# A minibinder for a Pseudomonas RES domain-containing protein

The target is a RES domain-containing protein from Pseudomonas.

Target sequence: MDAWRISRAAFARDCSGQHAAQFGARWNQQDHRALYVTLTPALCALEALMHARELPQDLKLVQLKLPDGPALYHAPDFEQLPSGWDAHPADTPGQQFGTPWLIQGLHLGLILPSSILPQTHILMLNPAHSAAERIEIVDISAFPHWPVSTTTRPRTCPAIS

Starting binder sequence: GFERFLQSLGLPPEFKELFRLMHELVMRFVRKFQRFAAAGGDPAEHRRRLREMMHKVRRFRDVALKNARPDQFDSVNRVKDWLMRELRKLE

A model of the two together, with the target as the first chain:
Amino acid sequence: MDAWRISRAAFARDCSGQHAAQFGARWNQQDHRALYVTLTPALCALEALMHARELPQDLKLVQLKLPDGPALYHAPDFEQLPSGWDAHPADTPGQQFGTPWLIQGLHLGLILPSSILPQTHILMLNPAHSAAERIEIVDISAFPHWPVSTTTRPRTCPAIS
Amino acid sequence: GFERFLQSLGLPPEFKELFRLMHELVMRFVRKFQRFAAAGGDPAEHRRRLREMMHKVRRFRDVALKNARPDQFDSVNRVKDWLMRELRKLE
């Protein structure tokens, strides 16, 4: 299963989830490792643009290969999500939902709605899960980066800055 | 509507997917904005949010242009103009 993330060049190979642990993010509290990815390059680009006023010049688009297997991934019912999970800026309800999931360690990935477009999904990966060692970096390219043709499978997405 | 317009431009599939997502975002913003205004929201906050969304649409266009061939520039700008027209209705 292919997945995408954007990071500063210095952290492009870092799949430890430590960056999200530094201050916390929408679904993880500070000091809890989490790796956030999207399932399409287009959503990855949209997420970056909607969260930043300025994009750094050294951004990389990282393509990952995730282990296949539906048992590795959990999709909570939308009704189970706490009120306020989609706040802008991000607030504690999402963190209070996702942090216990990370601690339980039952799955590699949690399938969550995008706060920007809730009909689309993002994936929070648990780097502490035993299957996390099977995550592979397939490609690292400059962001923005352009797919080459309509007949070529997309490996990266056009960037926005 | 927008989908027929987008298909008429002859853009690569990657551009079309990205612009579909941006159009969905803009229309979602328009609906939320109209509900907030009907509920008597703060006019200064309305203007600030609208300016931010317009800025994001222009940034979206600028990045698309960096990755477009010169013969695609008009098409990319026409998509930006469509999105901006939807936002200007809120002014």
């Amino acid at each position: 299963m292919d997945a995408w993330r954007i990071s500063r060049a210095a952290f492009a190979r870092d799949c430890s989830g430590q960056h999200a642990a530094q201050f916390g993010a929408r679904w993880n509290q500070q000091d809890h490792r989490a790796l956030y990815v999207t399932l399409t390059p287009a959503l990855c680009a949209l997420e970056a643009l909607m969260h930043a006023r300025e994009l750094p010049q050294d951004l990389k688009l990282v393509q990952l290969k995730l282990p296949d297997g539906p048992a590795l991934y959990h999709a909570p019912d939308f009704e189970q999500l706490p009120s306020g999970w989609d706040a802008h800026p991000a607030d504690t309800p999402g963190q209070q939902f996702g942090t216990p999931w990370l601690i339980q360690g039952l799955h590699l990935g949690l399938i969550l709605p995008s706060s920007i477009l809730p009909q689309t999904h993002i994936l929070m990966l648990n780097p502490a899960h035993s299957a996390a060692e099977r995550i592979e970096i397939v490609d690292i390219s400059a962001f923005p980066h352009w797919p080459v043709s309509t007949t070529t499978r997309p490996r990266t997405c056009p960037a926005i800055s | 509507g927008f989908e027929r317009f987008l298909q008429s431009l002859g853009l690569p599939p990657e551009f079309k997917e990205l612009f579909r997502l941006m159009h969905e975002l803009v229309m979602r913003f328009v609906r939320k904005f109209q509900r907030f205004a009907a509920a008597g929201g703060d006019p200064a906050e309305h203007r600030r949010r609208l300016r931010e969304m317009m800025h994001k649409v222009r940034r979206f266009r600028d990045v698309a242009l960096k990755n477009a061939r010169p013969d695609q520039f008009d098409s990319v700008n026409r998509v930006k103009d469509w999105l901006m027209r939807e936002l200007r209705k809120l002014e």

All structures here are computer models, and every effect on binding is predicted from them rather than measured.

## The edge near target Trp146

The first candidate carries F15L, in the binder's second helix, and the mutation is expected to help. Binder Phe15 rests against target Trp146, whereas the smaller leucine has no lasting partner. Elsewhere, binder Glu24 gains a hydrogen bond to target Gln119, and binder Lys66 gains a backbone hydrogen bond with target His145. Removing the ring may let the rest of the binder settle more comfortably. This candidate becomes the parent sequence, the best so far and the basis for further mutations.

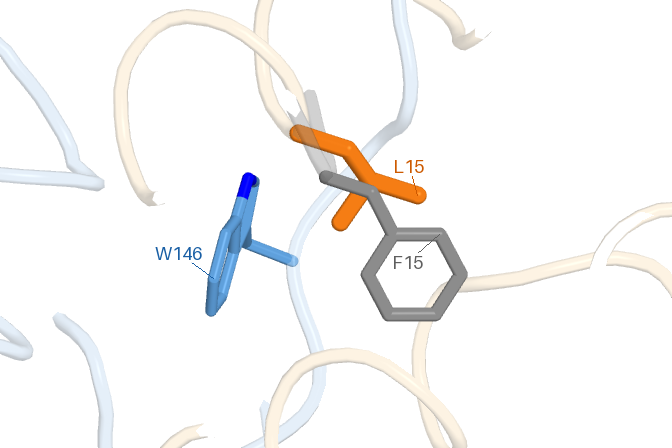
F15L is shown beside target Trp146, with the old side chain in gray, the new one in orange and the target in blue. These views use one predicted model apiece and draw its polar contacts as dashes; the description keeps to bonds found in a majority of the models.

Combining L15T with L25V, further along that helix, is also expected to help, and both enter the parent sequence. Binder Thr15 only grazes target Trp146. Binder Val25 keeps the leucine's contacts with target Met50 and Leu117 while exchanging target Ile116 for Leu46. Binder Leu21 and Met22 now reach target Leu46 and Met50, respectively, although the hydrogen bond to target Gln119 disappears. Shorter side chains may bring their neighbours closer to this hydrophobic patch, but neither mutation can be credited alone.

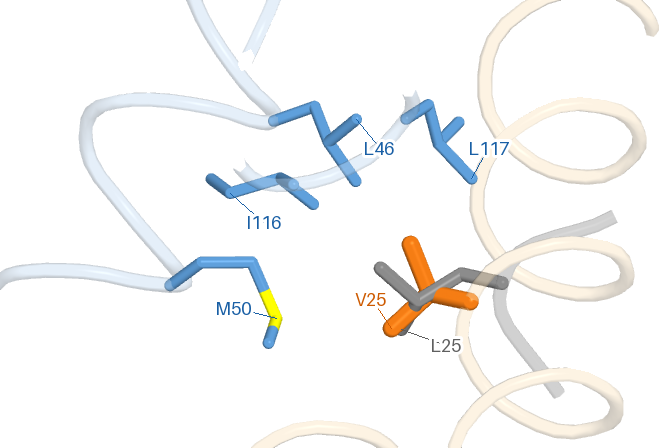
L25V is shown with target Leu46, Met50, Ile116 and Leu117.

L18V, between those two positions, is expected to hurt, so the parent sequence keeps its leucine. Both side chains touch target Trp146, and valine adds target Ala42, while binder Phe60 loses target Met50. These contacts do not clearly explain the result. Valine's shorter reach or its weaker preference for helices could contribute.

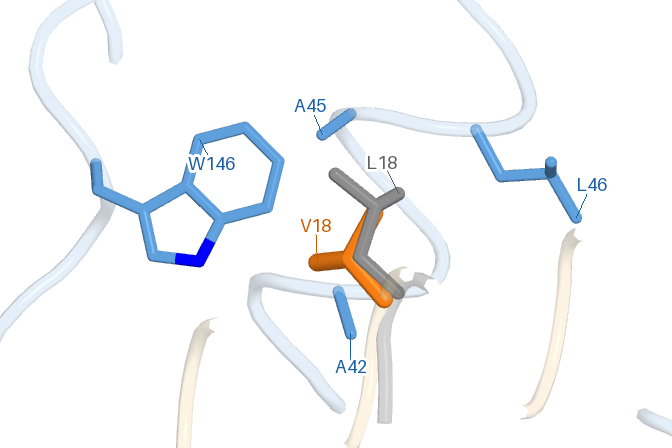
L18V appears among target Ala42, Ala45, Leu46 and Trp146.

## Further along the binder's second helix

The pair V30I and A38K is expected to make little difference and is not carried forward. Neither binder position has a persistent contact with the target, before or after. The extra bulk and positive charge presumably lie too far from the interface to matter.

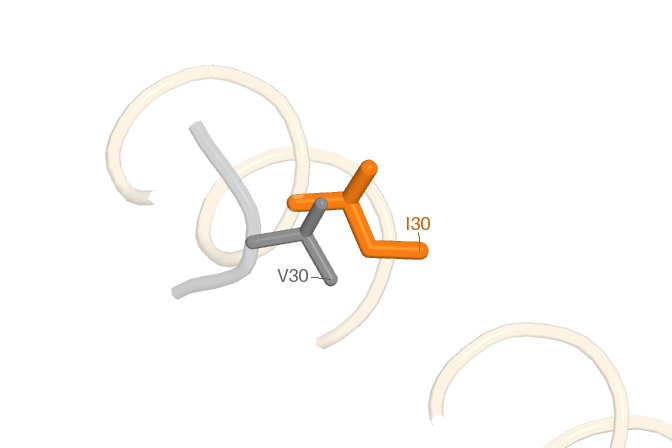
V30I is shown with no target residue near enough to draw.

The next candidate introduces R28F, which is expected to hurt. Binder Arg28 lies against target Pro118, and phenylalanine keeps that contact while adding target Ile116. Further back along the helix, however, binder Glu14, Glu17 and Leu21 lose target Trp146, Ala42 and Leu43, respectively. The rigid ring may shift the helix, buying local packing at the expense of the other end. Arg28 stays in the parent sequence.

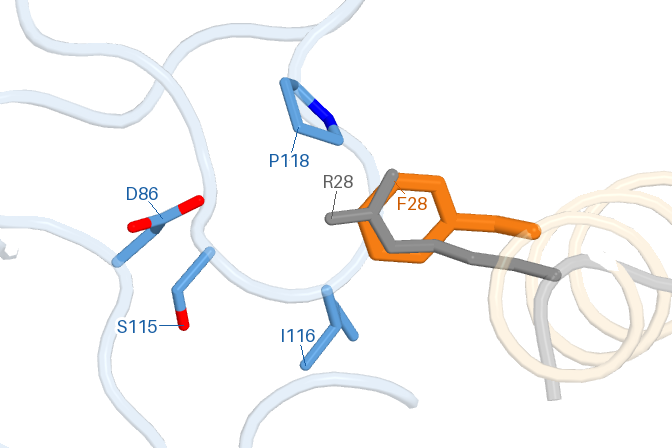
R28F is drawn with target Asp86, Ser115, Ile116 and Pro118.

## Around target Leu49 and Met50

Together, V25M in the second helix and F60W in the third are expected to hurt badly, and neither is kept. Binder Val25 touches target Leu46, Met50 and Leu117, but methionine retains only Met50. Binder Phe60 touches target Leu46, Leu49 and Met50, but tryptophan retains only Leu49. Larger side chains reaching fewer partners suggest crowding against the target helix, though the blame cannot be divided between them.

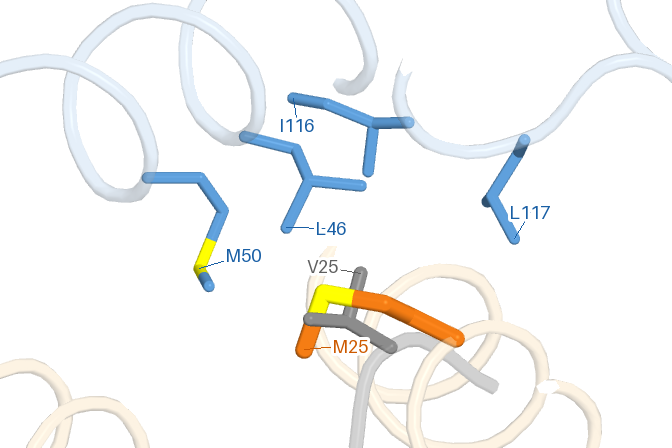
V25M is shown facing target Leu46, Met50, Ile116 and Leu117.

On its own, F60Y is expected to hurt severely, leaving the parent sequence unchanged. Binder Tyr60 still meets target Leu46 and Leu49 but loses the phenylalanine's contact with target Met50. Tyrosine adds only a hydroxyl, so this hydrophobic site probably has little tolerance for extra length or for a polar group stripped of water.

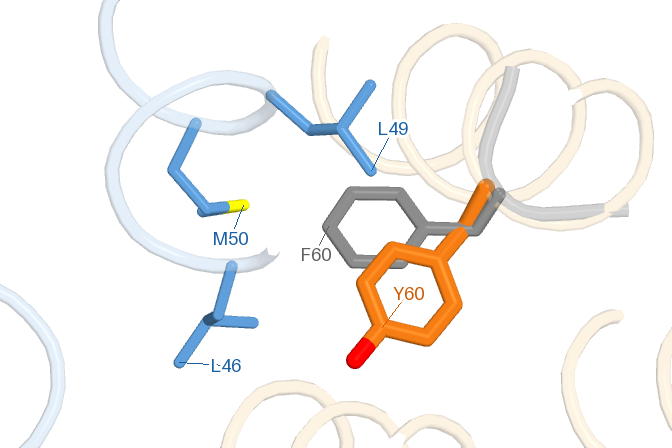
F60Y appears alongside target Leu46, Leu49 and Met50.

E24M and R59M replace a charged residue on each of these binder helices, a change expected to help. Binder Met24 keeps the glutamate's contact with target Leu117 and adds target Gln119. Binder Arg59 hydrogen-bonds to the backbone of target Leu49, Ala52 and Arg53, whereas methionine lies along target Leu49, Arg53, Glu54 and Leu55. Binder His55 and Lys56 take over hydrogen bonding to those same backbone positions, which may explain why the arginine can be spared. Both methionines join the parent sequence, their separate contributions unknown.

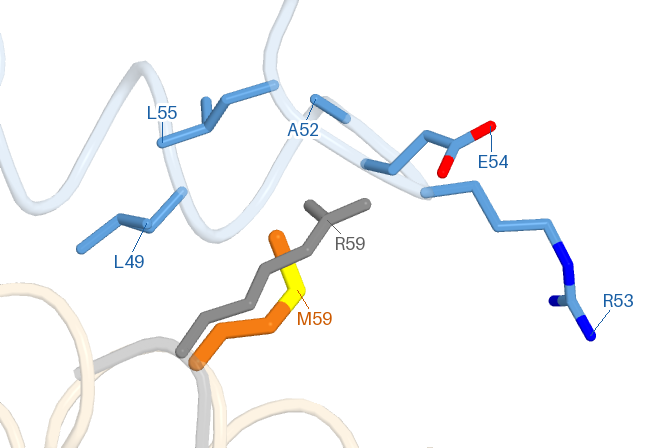
R59M is drawn beside target Leu49 and the loop from Ala52 to Leu55.

## The target helix and the Trp146 loop

A candidate pairing L21V with V63K follows, and these mutations are expected to hurt greatly. Binder Leu21 spans target Ala42, Leu43 and Leu46, while valine reaches only Leu46. At binder position 63, lysine keeps target Pro144 and Trp146 but trades target Leu49 for Leu55. Lost packing and a charge in nonpolar surroundings are both plausible causes. The parent sequence takes neither mutation.

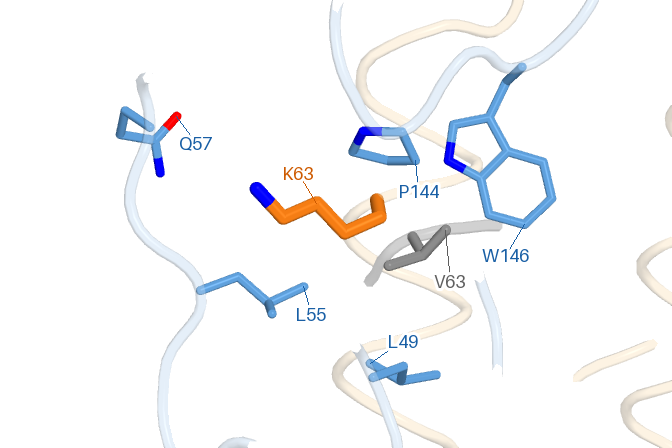
V63K is shown among target Leu49, Leu55, Gln57, Pro144 and Trp146.

With V63F alone, binding is expected to stay about the same, so the binder retains Val63. Phenylalanine preserves the valine's contacts with target Leu49, Pro144 and Trp146 and extends to target Ala45 and Phe143. The site seems to have room for a ring, but additional contacts do not automatically improve predicted binding.

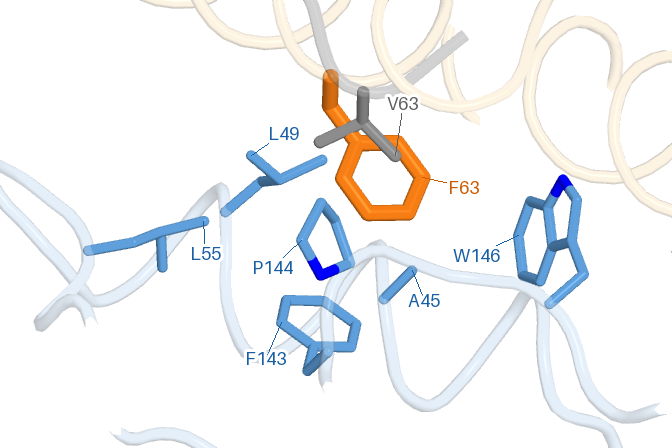
V63F is pictured with target Ala45, Leu49, Leu55, Phe143, Pro144 and Trp146.

Making E14L and F60V together is expected to help, and the parent sequence adopts both. Binder Glu14 touches target Trp146, and leucine adds target Pro41, a sensible nonpolar match for these rings. Binder Val60 merely brushes target Leu49, giving up the phenylalanine's broader packing. Meanwhile, binder Thr15 hydrogen-bonds to target Trp146, and binder Leu18 and Leu21 gain target Leu46 and Leu117, respectively. The smaller residue may let the second helix seat better, or the new leucine may simply outweigh the loss of the ring.

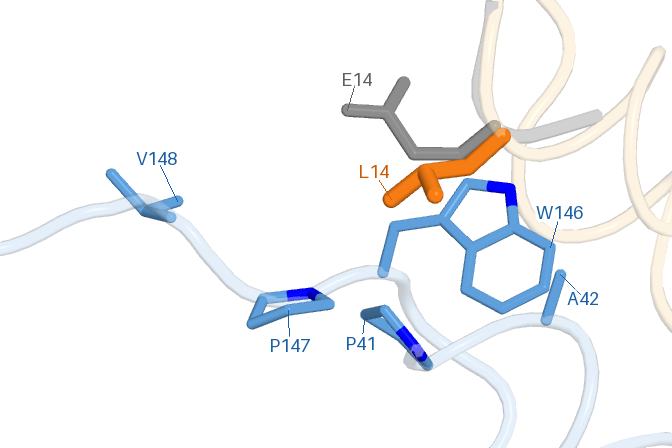
E14L appears next to target Pro41, Ala42, Trp146, Pro147 and Val148.

The single mutation L21S is expected to hurt and is left behind. Binder Leu21 now nestles among target Ala42, Leu43, Leu46 and Leu117, while serine makes only glancing contact with the last two. Binder Met24 also loses target Gln119. A small polar group apparently cannot fill this hydrophobic space, consistent with the earlier candidate that placed valine here.

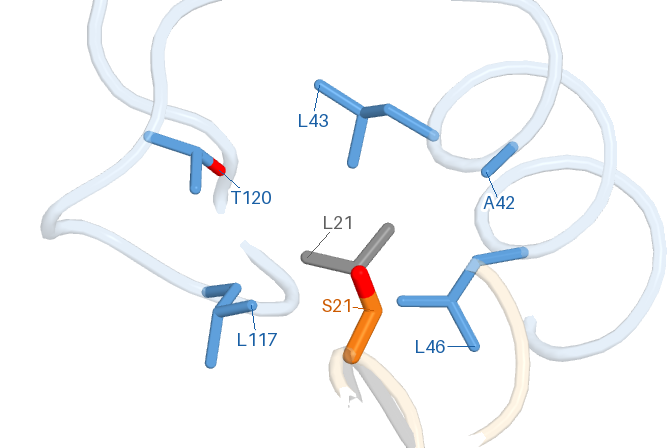
L21S is shown with target Ala42, Leu43, Leu46, Leu117 and Thr120.

## The rim of the interface

For M59G with K66R, both in the third helix, little net change is expected, and the parent sequence stands. Glycine gives up binder Met59's packing against target Leu49, Arg53 and Glu54, leaving a faint touch on Leu49. Binder Arg66 keeps the lysine's contact with target Pro144 and adds hydrogen bonding to target His145. A loss and a gain may cancel, or both may be minor.

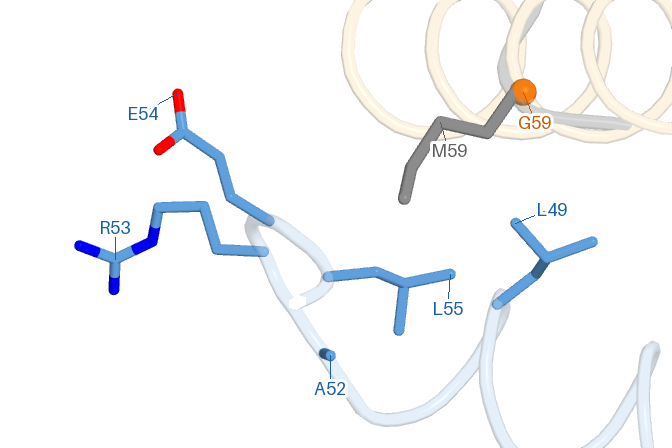
M59G is drawn near target Leu49, Ala52, Arg53, Glu54 and Leu55.

M24Q combined with V63F is expected neither to help nor to hurt appreciably, and the pair is not retained. Binder Gln24 still touches target Leu117 and replaces methionine's packing against target Gln119 with a hydrogen bond. Binder Phe63 again adds target Ala45 and Phe143. Since V63F alone is about neutral in an earlier parent sequence, binder position 24 probably accepts either uncharged side chain.

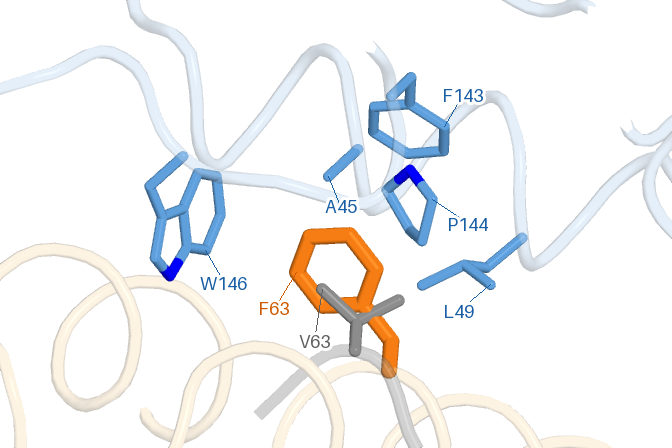
V63F is shown amid target Ala45, Leu49, Phe143, Pro144 and Trp146.

E17Y and R28A, both in the second helix, are together expected to hurt, so neither is adopted. Binder Tyr17 keeps the glutamate's contact with target Ala42 and adds target Thr40. Binder Ala28 no longer reaches target Pro118, and binder Thr15 loses its hydrogen bond to target Trp146. As with R28F, removing the arginine may be costly, although the tyrosine could also be responsible.

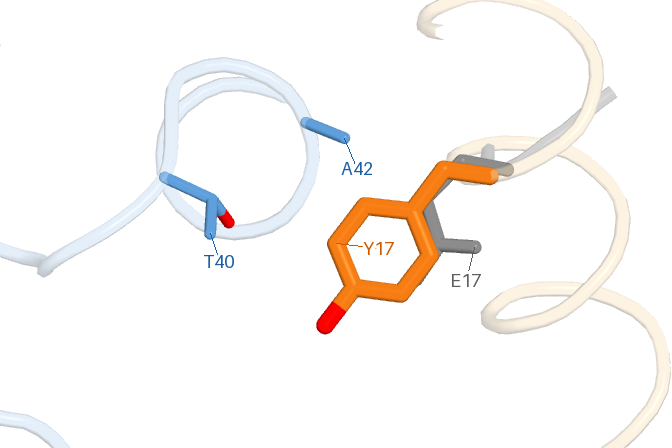
E17Y appears beside target Thr40 and Ala42.

## The interface as a whole

The best design overall is the parent sequence formed by adding E14L and F60V. It differs from the start by E14L, F15T, E24M, L25V, R59M and F60V, and it is predicted to bind far better, with a confidently modelled interface.

Final binder sequence: GFERFLQSLGLPPLTKELFRLMHMVVMRFVRKFQRFAAAGGDPAEHRRRLREMMHKVRMVRDVALKNARPDQFDSVNRVKDWLMRELRKLE

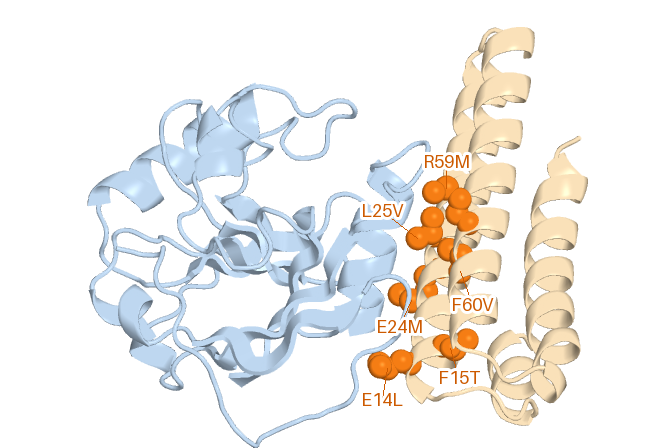
The whole final complex shows the target in pale blue and the binder in pale orange, with side chains that differ from the start as orange spheres.

The predictions favor a binder that covers target Leu46, Met50 and Leu117 with medium-sized hydrophobic side chains. Leucines at binder positions 18 and 21 have the most direct support, with binder Met22 and Val25 completing the patch. Near target Trp146, the favored combination is binder Leu14 and Thr15, with valine or phenylalanine at position 63.

Around this core, the models favor keeping binder Arg28 against target Pro118, while binder His55, Lys56 and Asn67 supply hydrogen bonds to the target backbone. Methionine suits binder positions 24 and 59 without appearing essential. On the binder, the predictions argue against phenylalanine at 15 or 28, shorter side chains at 18 or 21, and tyrosine at 60. Methionine at 25, tryptophan at 60 and lysine at 63 also look best avoided, though that evidence comes only from paired mutations.